User: The target is FAD assembly factor SdhE from an unclassified Devosia.

Target sequence: MALQKDAGEDSAMRLRRLRYRAWHRGTKEMDLLLGPYADARLAAMDGAELDRFEILLEELDTDLLAWLMGQEPAPQDADHDLLADLLRFRTAK

Starting minibinder: SELEEILEELSLEFAVIAFDIYLRGKKRGGDKEFLRKEFSKYIEYAKEEGAEKDAKLLEKLLEYFAKNGFSEEIEKIIKRVLKRIAAAQ

The two are predicted to dock like this:
Amino acid sequence: MALQKDAGEDSAMRLRRLRYRAWHRGTKEMDLLLGPYADARLAAMDGAELDRFEILLEELDTDLLAWLMGQEPAPQDADHDLLADLLRFRTAK
Amino acid sequence: SELEEILEELSLEFAVIAFDIYLRGKKRGGDKEFLRKEFSKYIEYAKEEGAEKDAKLLEKLLEYFAKNGFSEEIEKIIKRVLKRIAAAQ
Repeated sequence: MALQKDAGEDSAMRLRRLRYRAWHRGTKEMDLLLGPYADARLAAMDGAELDRFEILLEELDTDLLAWLMGQEPAPQDADHDLLADLLRFRTAK
Repeated sequence: SELEEILEELSLEFAVIAFDIYLRGKKRGGDKEFLRKEFSKYIEYAKEEGAEKDAKLLEKLLEYFAKNGFSEEIEKIIKRVLKRIAAAQ
């Protein structure tokens, strides 16, 4: 395939970057949650959904764990729908 | 160029994550300390996986970015090289 058109390559590159970040958080608990979640979900996400996931990846692992374990409430401006899906994915395993 | 040679020798996955770190560092206002911390993490990961060649290439790439900083021209070069490498697979 000629490189003159690469819109799909840009999208594929973004997916590779986000999957890698999800798998390499630095704590085993978050790697084993975010990695498999990304493998299961990212290919079906549109650009807006990917933006939301990328924003979630900027959160600290300790904050994410506290929110998902119910130890602290997530901030009002957090992506509660995405956190709920992540929690459902975690409990369904 | 030196940048292109390093990127072409890296395994694709490490080249992709190096680009990710670069973009995030640039978005943080050209945060070189962020760049150094993230590169160090993946250099260590490459060593743990036995990918010593990739680890050394990542060290060279970090030095390149530390010396040359962040620019649209560097970003364009990285995008062009990665598109070429990915299309060849």

All structures and binding outcomes here are computed rather than measured. Would the V16L/K27R mutant be a stronger or weaker candidate for binding?

Model: Stronger, the predictions suggest, so both substitutions carry forward. The starting design has no reliable bound arrangement. Now binder Leu16 rests against target Met13 and Arg17, and binder Arg27 forms a salt bridge with target Glu58. Longer reach from the binder's second helix may help at either position.

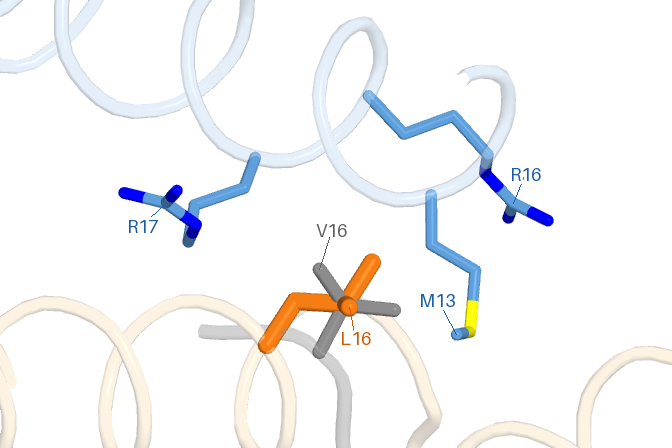
V16L beside target Met13, Arg16 and Arg17, with the old side chain gray, the new one orange and target residues blue. Throughout, dashed lines are the polar contacts of just the one model drawn; a bond that most other predictions lack is treated as absent in the text.

User: Building on the best design so far, what's the binding outcome of E13D with I17M?

Model: A predicted improvement, and both stay. Binder Asp13 keeps glutamate's salt bridge to target Arg16 and contact with Tyr20. Binder Met17, like isoleucine, lies against target Tyr20 and Arg21, but also reaches Arg17. Flexible methionine may fit better, though neither substitution is isolated.

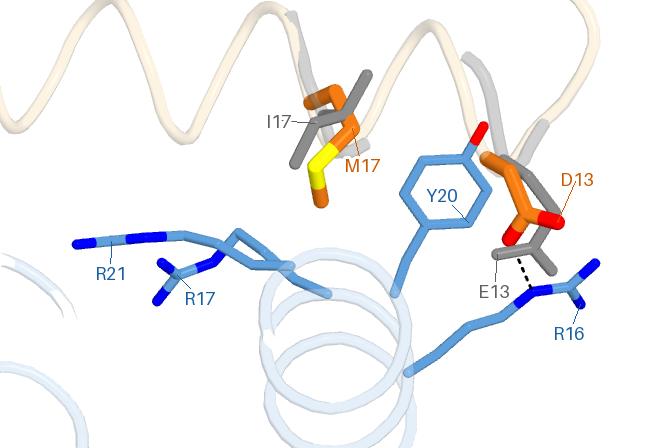
I17M and E13D with target Arg16, Arg17, Tyr20 and Arg21.

User: What happens to binding in the E75H mutant?

Model: It is predicted to rise, so His75 is kept. Neither side chain at this position in the binder's fifth helix touches the target consistently, leaving the gain unexplained.

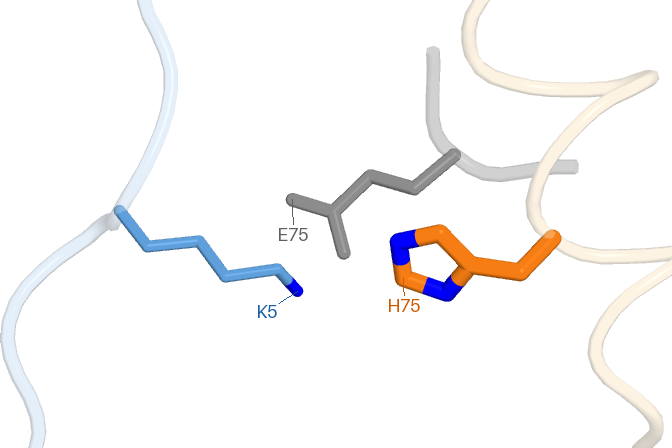
E75H with target Lys5.

User: Does F14Y with K41E weaken binding?

Model: Yes, predicted binding drops sharply, and both are discarded. Binder Phe14 only grazes target Tyr20, as third-helix Lys41 does target His24 and Arg25, yet the mutant has no dependable placement. Such slight contacts don't explain the loss.

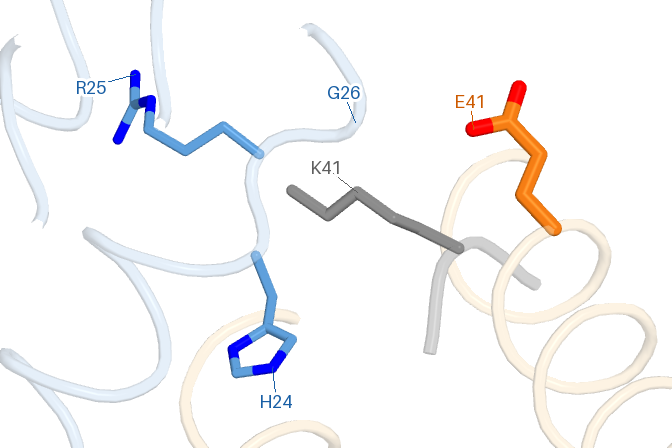
K41E with target His24, Arg25 and Gly26.

User: I only have budget for mutants that improve binding. Does R27N qualify?

Model: It doesn't; predicted binding is flat, so Arg27 stays. Neutral asparagine gives up the salt bridge to target Glu58, while binder Lys41 gains a hydrogen bond to the backbone of target His24. The bridge seems dispensable here.

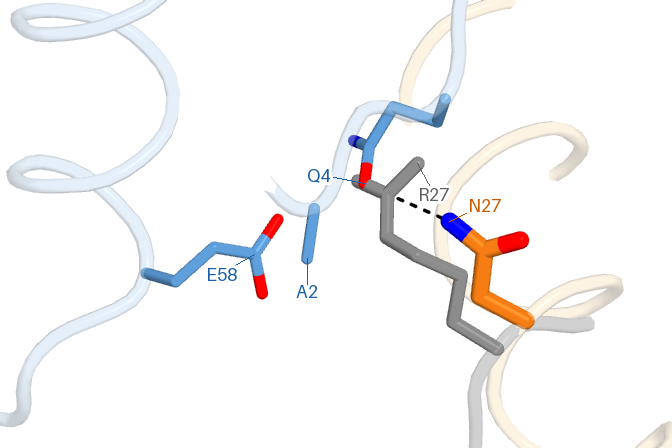
R27N with target Ala2, Gln4 and Glu58.

User: Choose one label for H75Q with K83Q: beneficial, detrimental, or neutral.

Model: Detrimental, as modelled, and neither is kept. The old residues have no persistent contacts; binder Gln75 brushes target Asp6, and Gln83 hydrogen-bonds to the backbone of target Gly8. However, binder Leu12, Leu16 and Arg27 lose target Met13, Arg17 and Glu58 respectively, which may outweigh that bond.

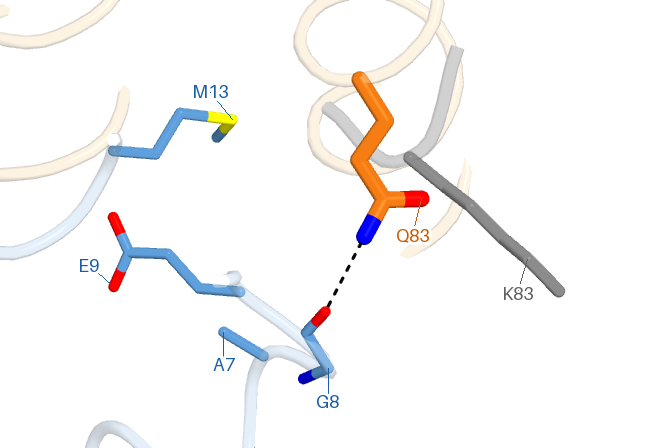
K83Q with target Ala7, Gly8, Glu9 and Met13.

User: Would L23N make a stronger or weaker candidate?

Model: Weaker, by prediction, so Leu23 remains. This second-helix leucine has no regular target partner at this stage, and asparagine merely skims target Gln4. The contacts offer no clear cause, though asparagine generally suits helices less well.

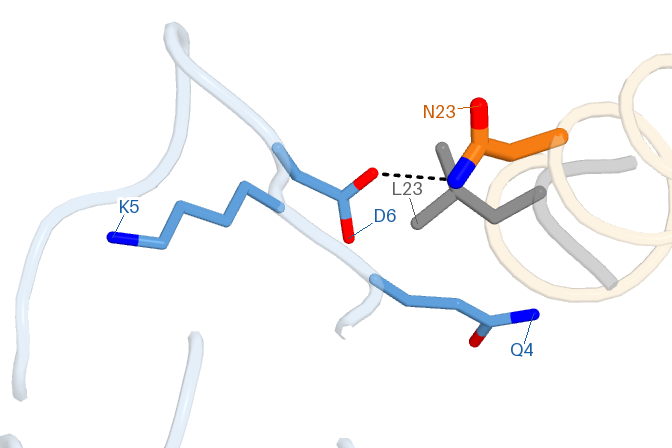
L23N with target Gln4, Lys5 and Asp6.

User: What's the binding outcome of K79L?

Model: A computed improvement, which carries forward. Lysine hardly meets target Asp6, whereas leucine settles against target Gly8 and Glu9. Binder His75 now contacts target Ala7 and hydrogen-bonds to its backbone, and binder Leu82 replaces Leu12 against target Met13. A nonpolar side chain may help seat the fifth helix.

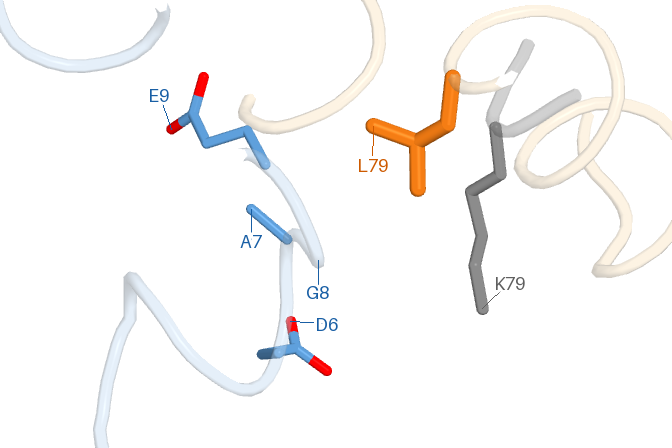
K79L with target Asp6, Ala7, Gly8 and Glu9.

User: What happens to binding with M17E and L82P?

Model: It is expected to fall steeply, so both are dropped. Binder Met17 lies across target Arg17, Tyr20 and Arg21, and Leu82 meets target Met13; the mutant has no convincing bound structure. Glutamate sacrifices nonpolar surface and proline may disrupt the fifth helix, so either could be responsible.

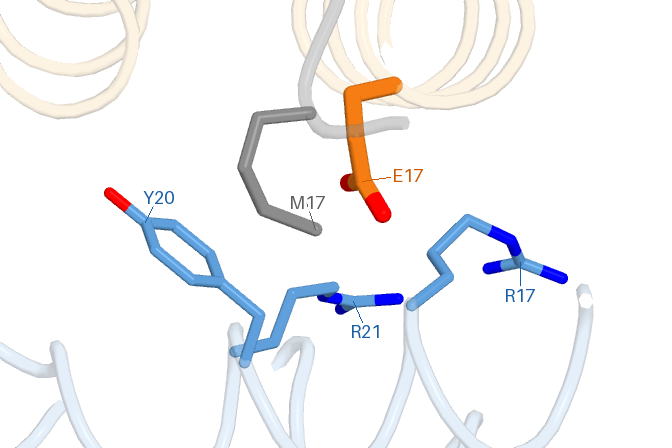
M17E with target Arg17, Tyr20 and Arg21.

User: Does L16E weaken binding?

Model: Yes, severely in the predictions, so Leu16 stays. The leucine nestles among target Met13, Arg16 and Arg17, whereas glutamate leaves the binder without a reliable placement. Despite its positive charges, this patch probably wants a hydrophobic partner for the methionine and the arginines' carbon chains.

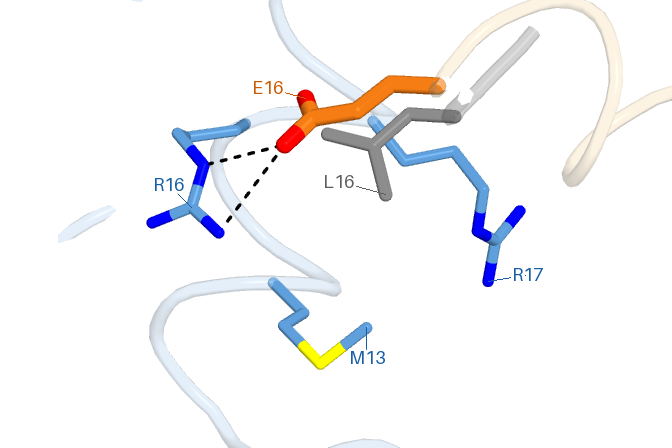
L16E with target Met13, Arg16 and Arg17.

User: Does F14L with A86M qualify for my improvements-only budget?

Model: It qualifies; predicted binding goes up, and both join the best design so far. Binder Leu14, like phenylalanine, only brushes target Tyr20. Binder Met86 reaches target Ala12 and Met13, where alanine has no lasting contact, plausibly extending the hydrophobic interface. Binder Arg27 switches its salt bridging from target Glu58 to Asp6 and Glu54, binder Arg24 takes over Glu58, and binder Leu16 loses target Arg17. Neither substitution can be credited alone.

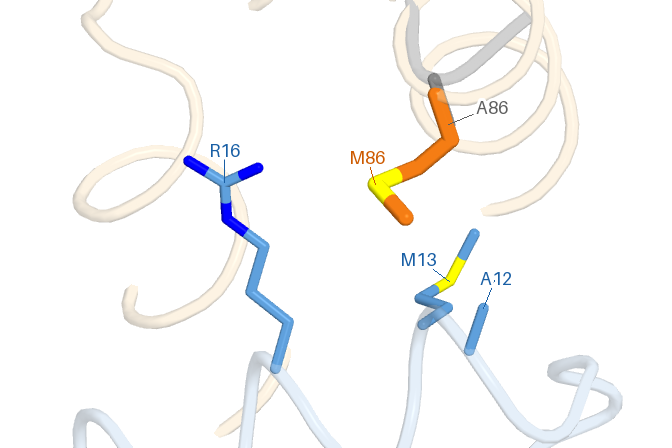
A86M with target Ala12, Met13 and Arg16.

User: Is D13E with R27K beneficial, detrimental, or neutral?

Model: Strongly detrimental, as computed, and neither is retained. Binder Glu13 preserves aspartate's contacts with target Arg16 and Tyr20. Binder Lys27, however, loses arginine's bridges to target Asp6 and Glu54, plus its packing and backbone hydrogen bond with target Leu3. Binder Leu23 and His75 also release target Ala7. Arginine's broad charged group may matter more now that it has these partners, although D13E could contribute.

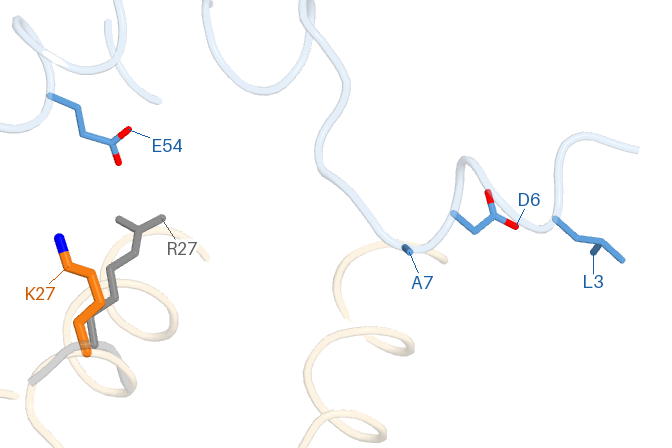
R27K with target Leu3, Asp6, Ala7 and Glu54.

User: Would D20F be a stronger or weaker candidate?

Model: Much weaker, the predictions indicate, so Asp20 remains. From the second helix, it forms salt bridges with target Arg17 and Arg21, despite the like charge of target Glu54 nearby. With phenylalanine, no trustworthy complex emerges, probably because the charge is gone or the ring crowds the site.

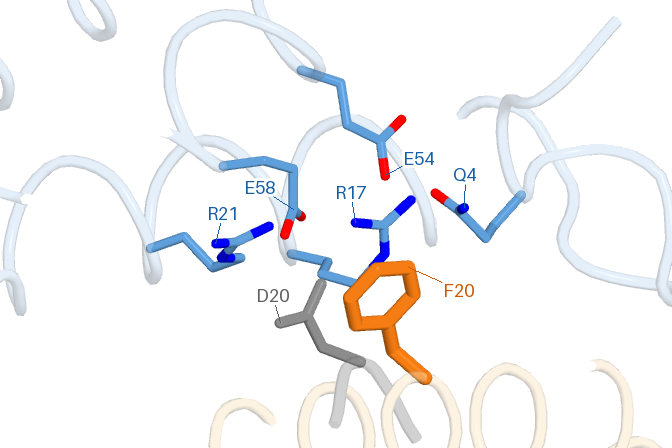
D20F with target Gln4, Arg17, Arg21, Glu54 and Glu58.

User: What's the binding outcome of G25A?

Model: No meaningful predicted shift, so Gly25 stays. Neither residue at this second-helix position engages the target, and the extra methyl group appears tolerated.

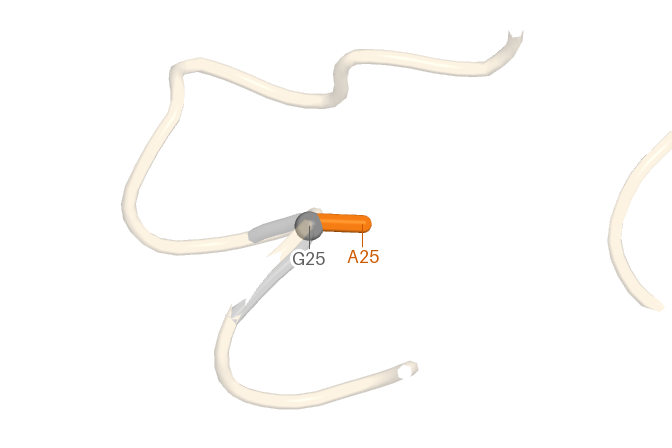
G25A, with no target residue close enough to draw.

User: What happens to binding with D13A and Y42T?

Model: It is predicted to fall a long way, and both are rejected. Binder Ala13 still touches target Tyr20 but cannot bridge to Arg16, while third-helix Thr42 loses tyrosine's contact with target Tyr20. Packing also shifts: binder Leu16 trades target Met13 for Tyr20, and binder Met17 trades target Arg17 and Arg21 for His24. The lost charge, the lost ring or both may help align the binder.

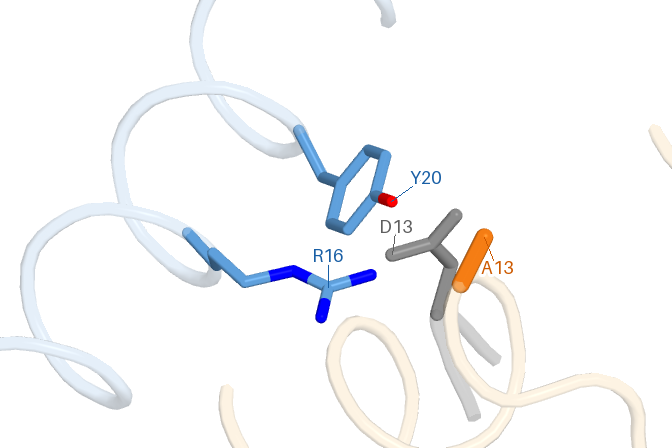
D13A with target Arg16 and Tyr20.

User: Does K41Y with K83T weaken binding?

Model: No, modelled binding looks unaffected, and the best design so far stands. Binder Tyr41 lies against target His24, Arg25 and Gly26, a loop that lysine scarcely reaches. But binder Thr83 loses lysine's hydrogen bond to the target Gly8 backbone and most contact with Met13, and binder Tyr42 leaves target Tyr20. Gains and losses may cancel.

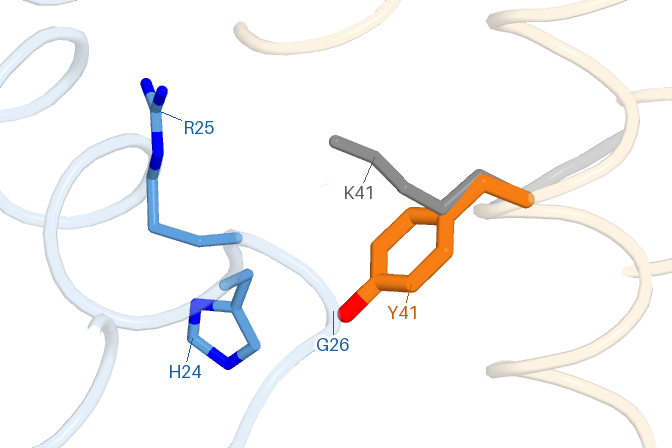
K41Y with target His24, Arg25 and Gly26.

User: Does R24Y with M86T earn a place in my budget?

Model: It doesn't; predicted binding drops heavily, so neither is kept. Binder Tyr24 still contacts target Arg21 and Glu58 and avoids arginine's like-charge pairing with Arg21, but forfeits the Glu58 salt bridge. The shorter binder Thr86 loses target Ala12 and only grazes Met13. Either loss could be costly.

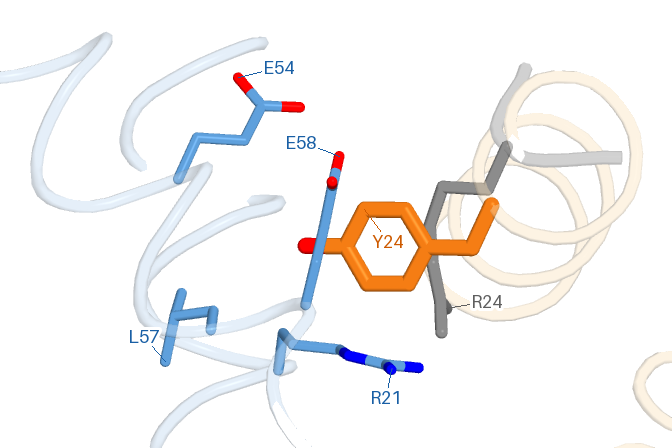
R24Y with target Arg21, Glu54, Leu57 and Glu58.

User: Choose a label for L14H with D20L: beneficial, detrimental, or neutral.

Model: Highly detrimental in the predictions, and both are discarded. Binder Leu14 has only glancing contact with target Tyr20, while Asp20 bridges target Arg17 and Arg21; the mutant cannot be placed reliably. Losing that charge would fit the D20F result, though histidine may also hurt.

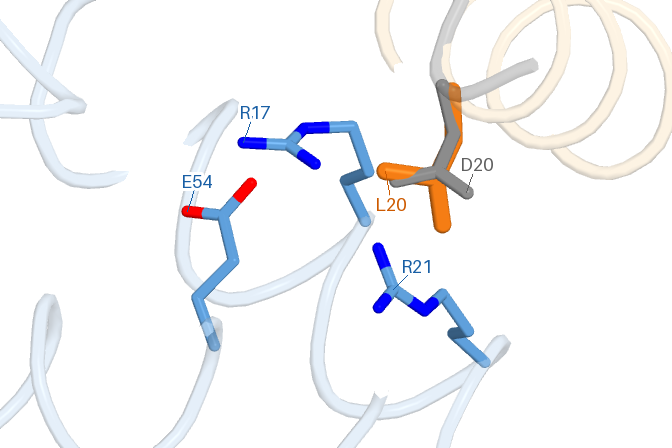
D20L laid onto the earlier design's pose, with target Arg17, Arg21 and Glu54.

User: Which design is best overall?

Model: The one carrying E13D, F14L, V16L, I17M, K27R, E75H, K79L and A86M. Its interface is confidently modelled, and its predicted binding far exceeds the starting design's.

Final sequence: SELEEILEELSLDLALMAFDIYLRGKRRGGDKEFLRKEFSKYIEYAKEEGAEKDAKLLEKLLEYFAKNGFSEEIHKIILRVLKRIMAAQ

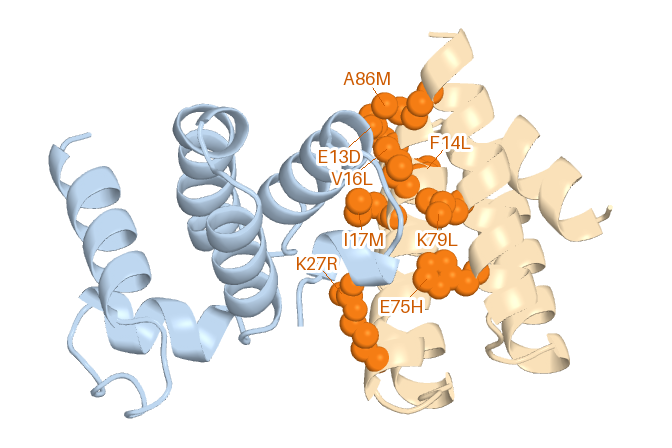
The final complex, with the target pale blue, the binder pale orange and side chains that differ from the start as orange spheres.

User: What does this target want from a binder?

Model: The predictions favor a second helix that combines nonpolar packing with matched charges. Binder Leu16 and Met17 cover target Met13, Tyr20 and the neighboring arginines. Binder Asp13 pairs with target Arg16, and binder Asp20 with target Arg17 and Arg21. Farther along, binder Arg24 meets target Glu58, and binder Arg27 meets target Asp6 and Glu54, though its value seems to depend on context.

On the binder's fifth helix, they favor His75 and hydrophobic Leu79, Leu82 and Met86 along the target stretch from Ala7 to Met13. Binder Tyr42 adds a ring against target Tyr20 from the third helix.

The clearest things to avoid in the binder are glutamate at 16, a bulky uncharged residue at 20 and, less severely, asparagine at 23. Paired substitutions also caution against removing the charge at 13 or 24, or placing glutamate at 17 or proline at 82. New contacts need not raise predicted binding when existing ones are lost.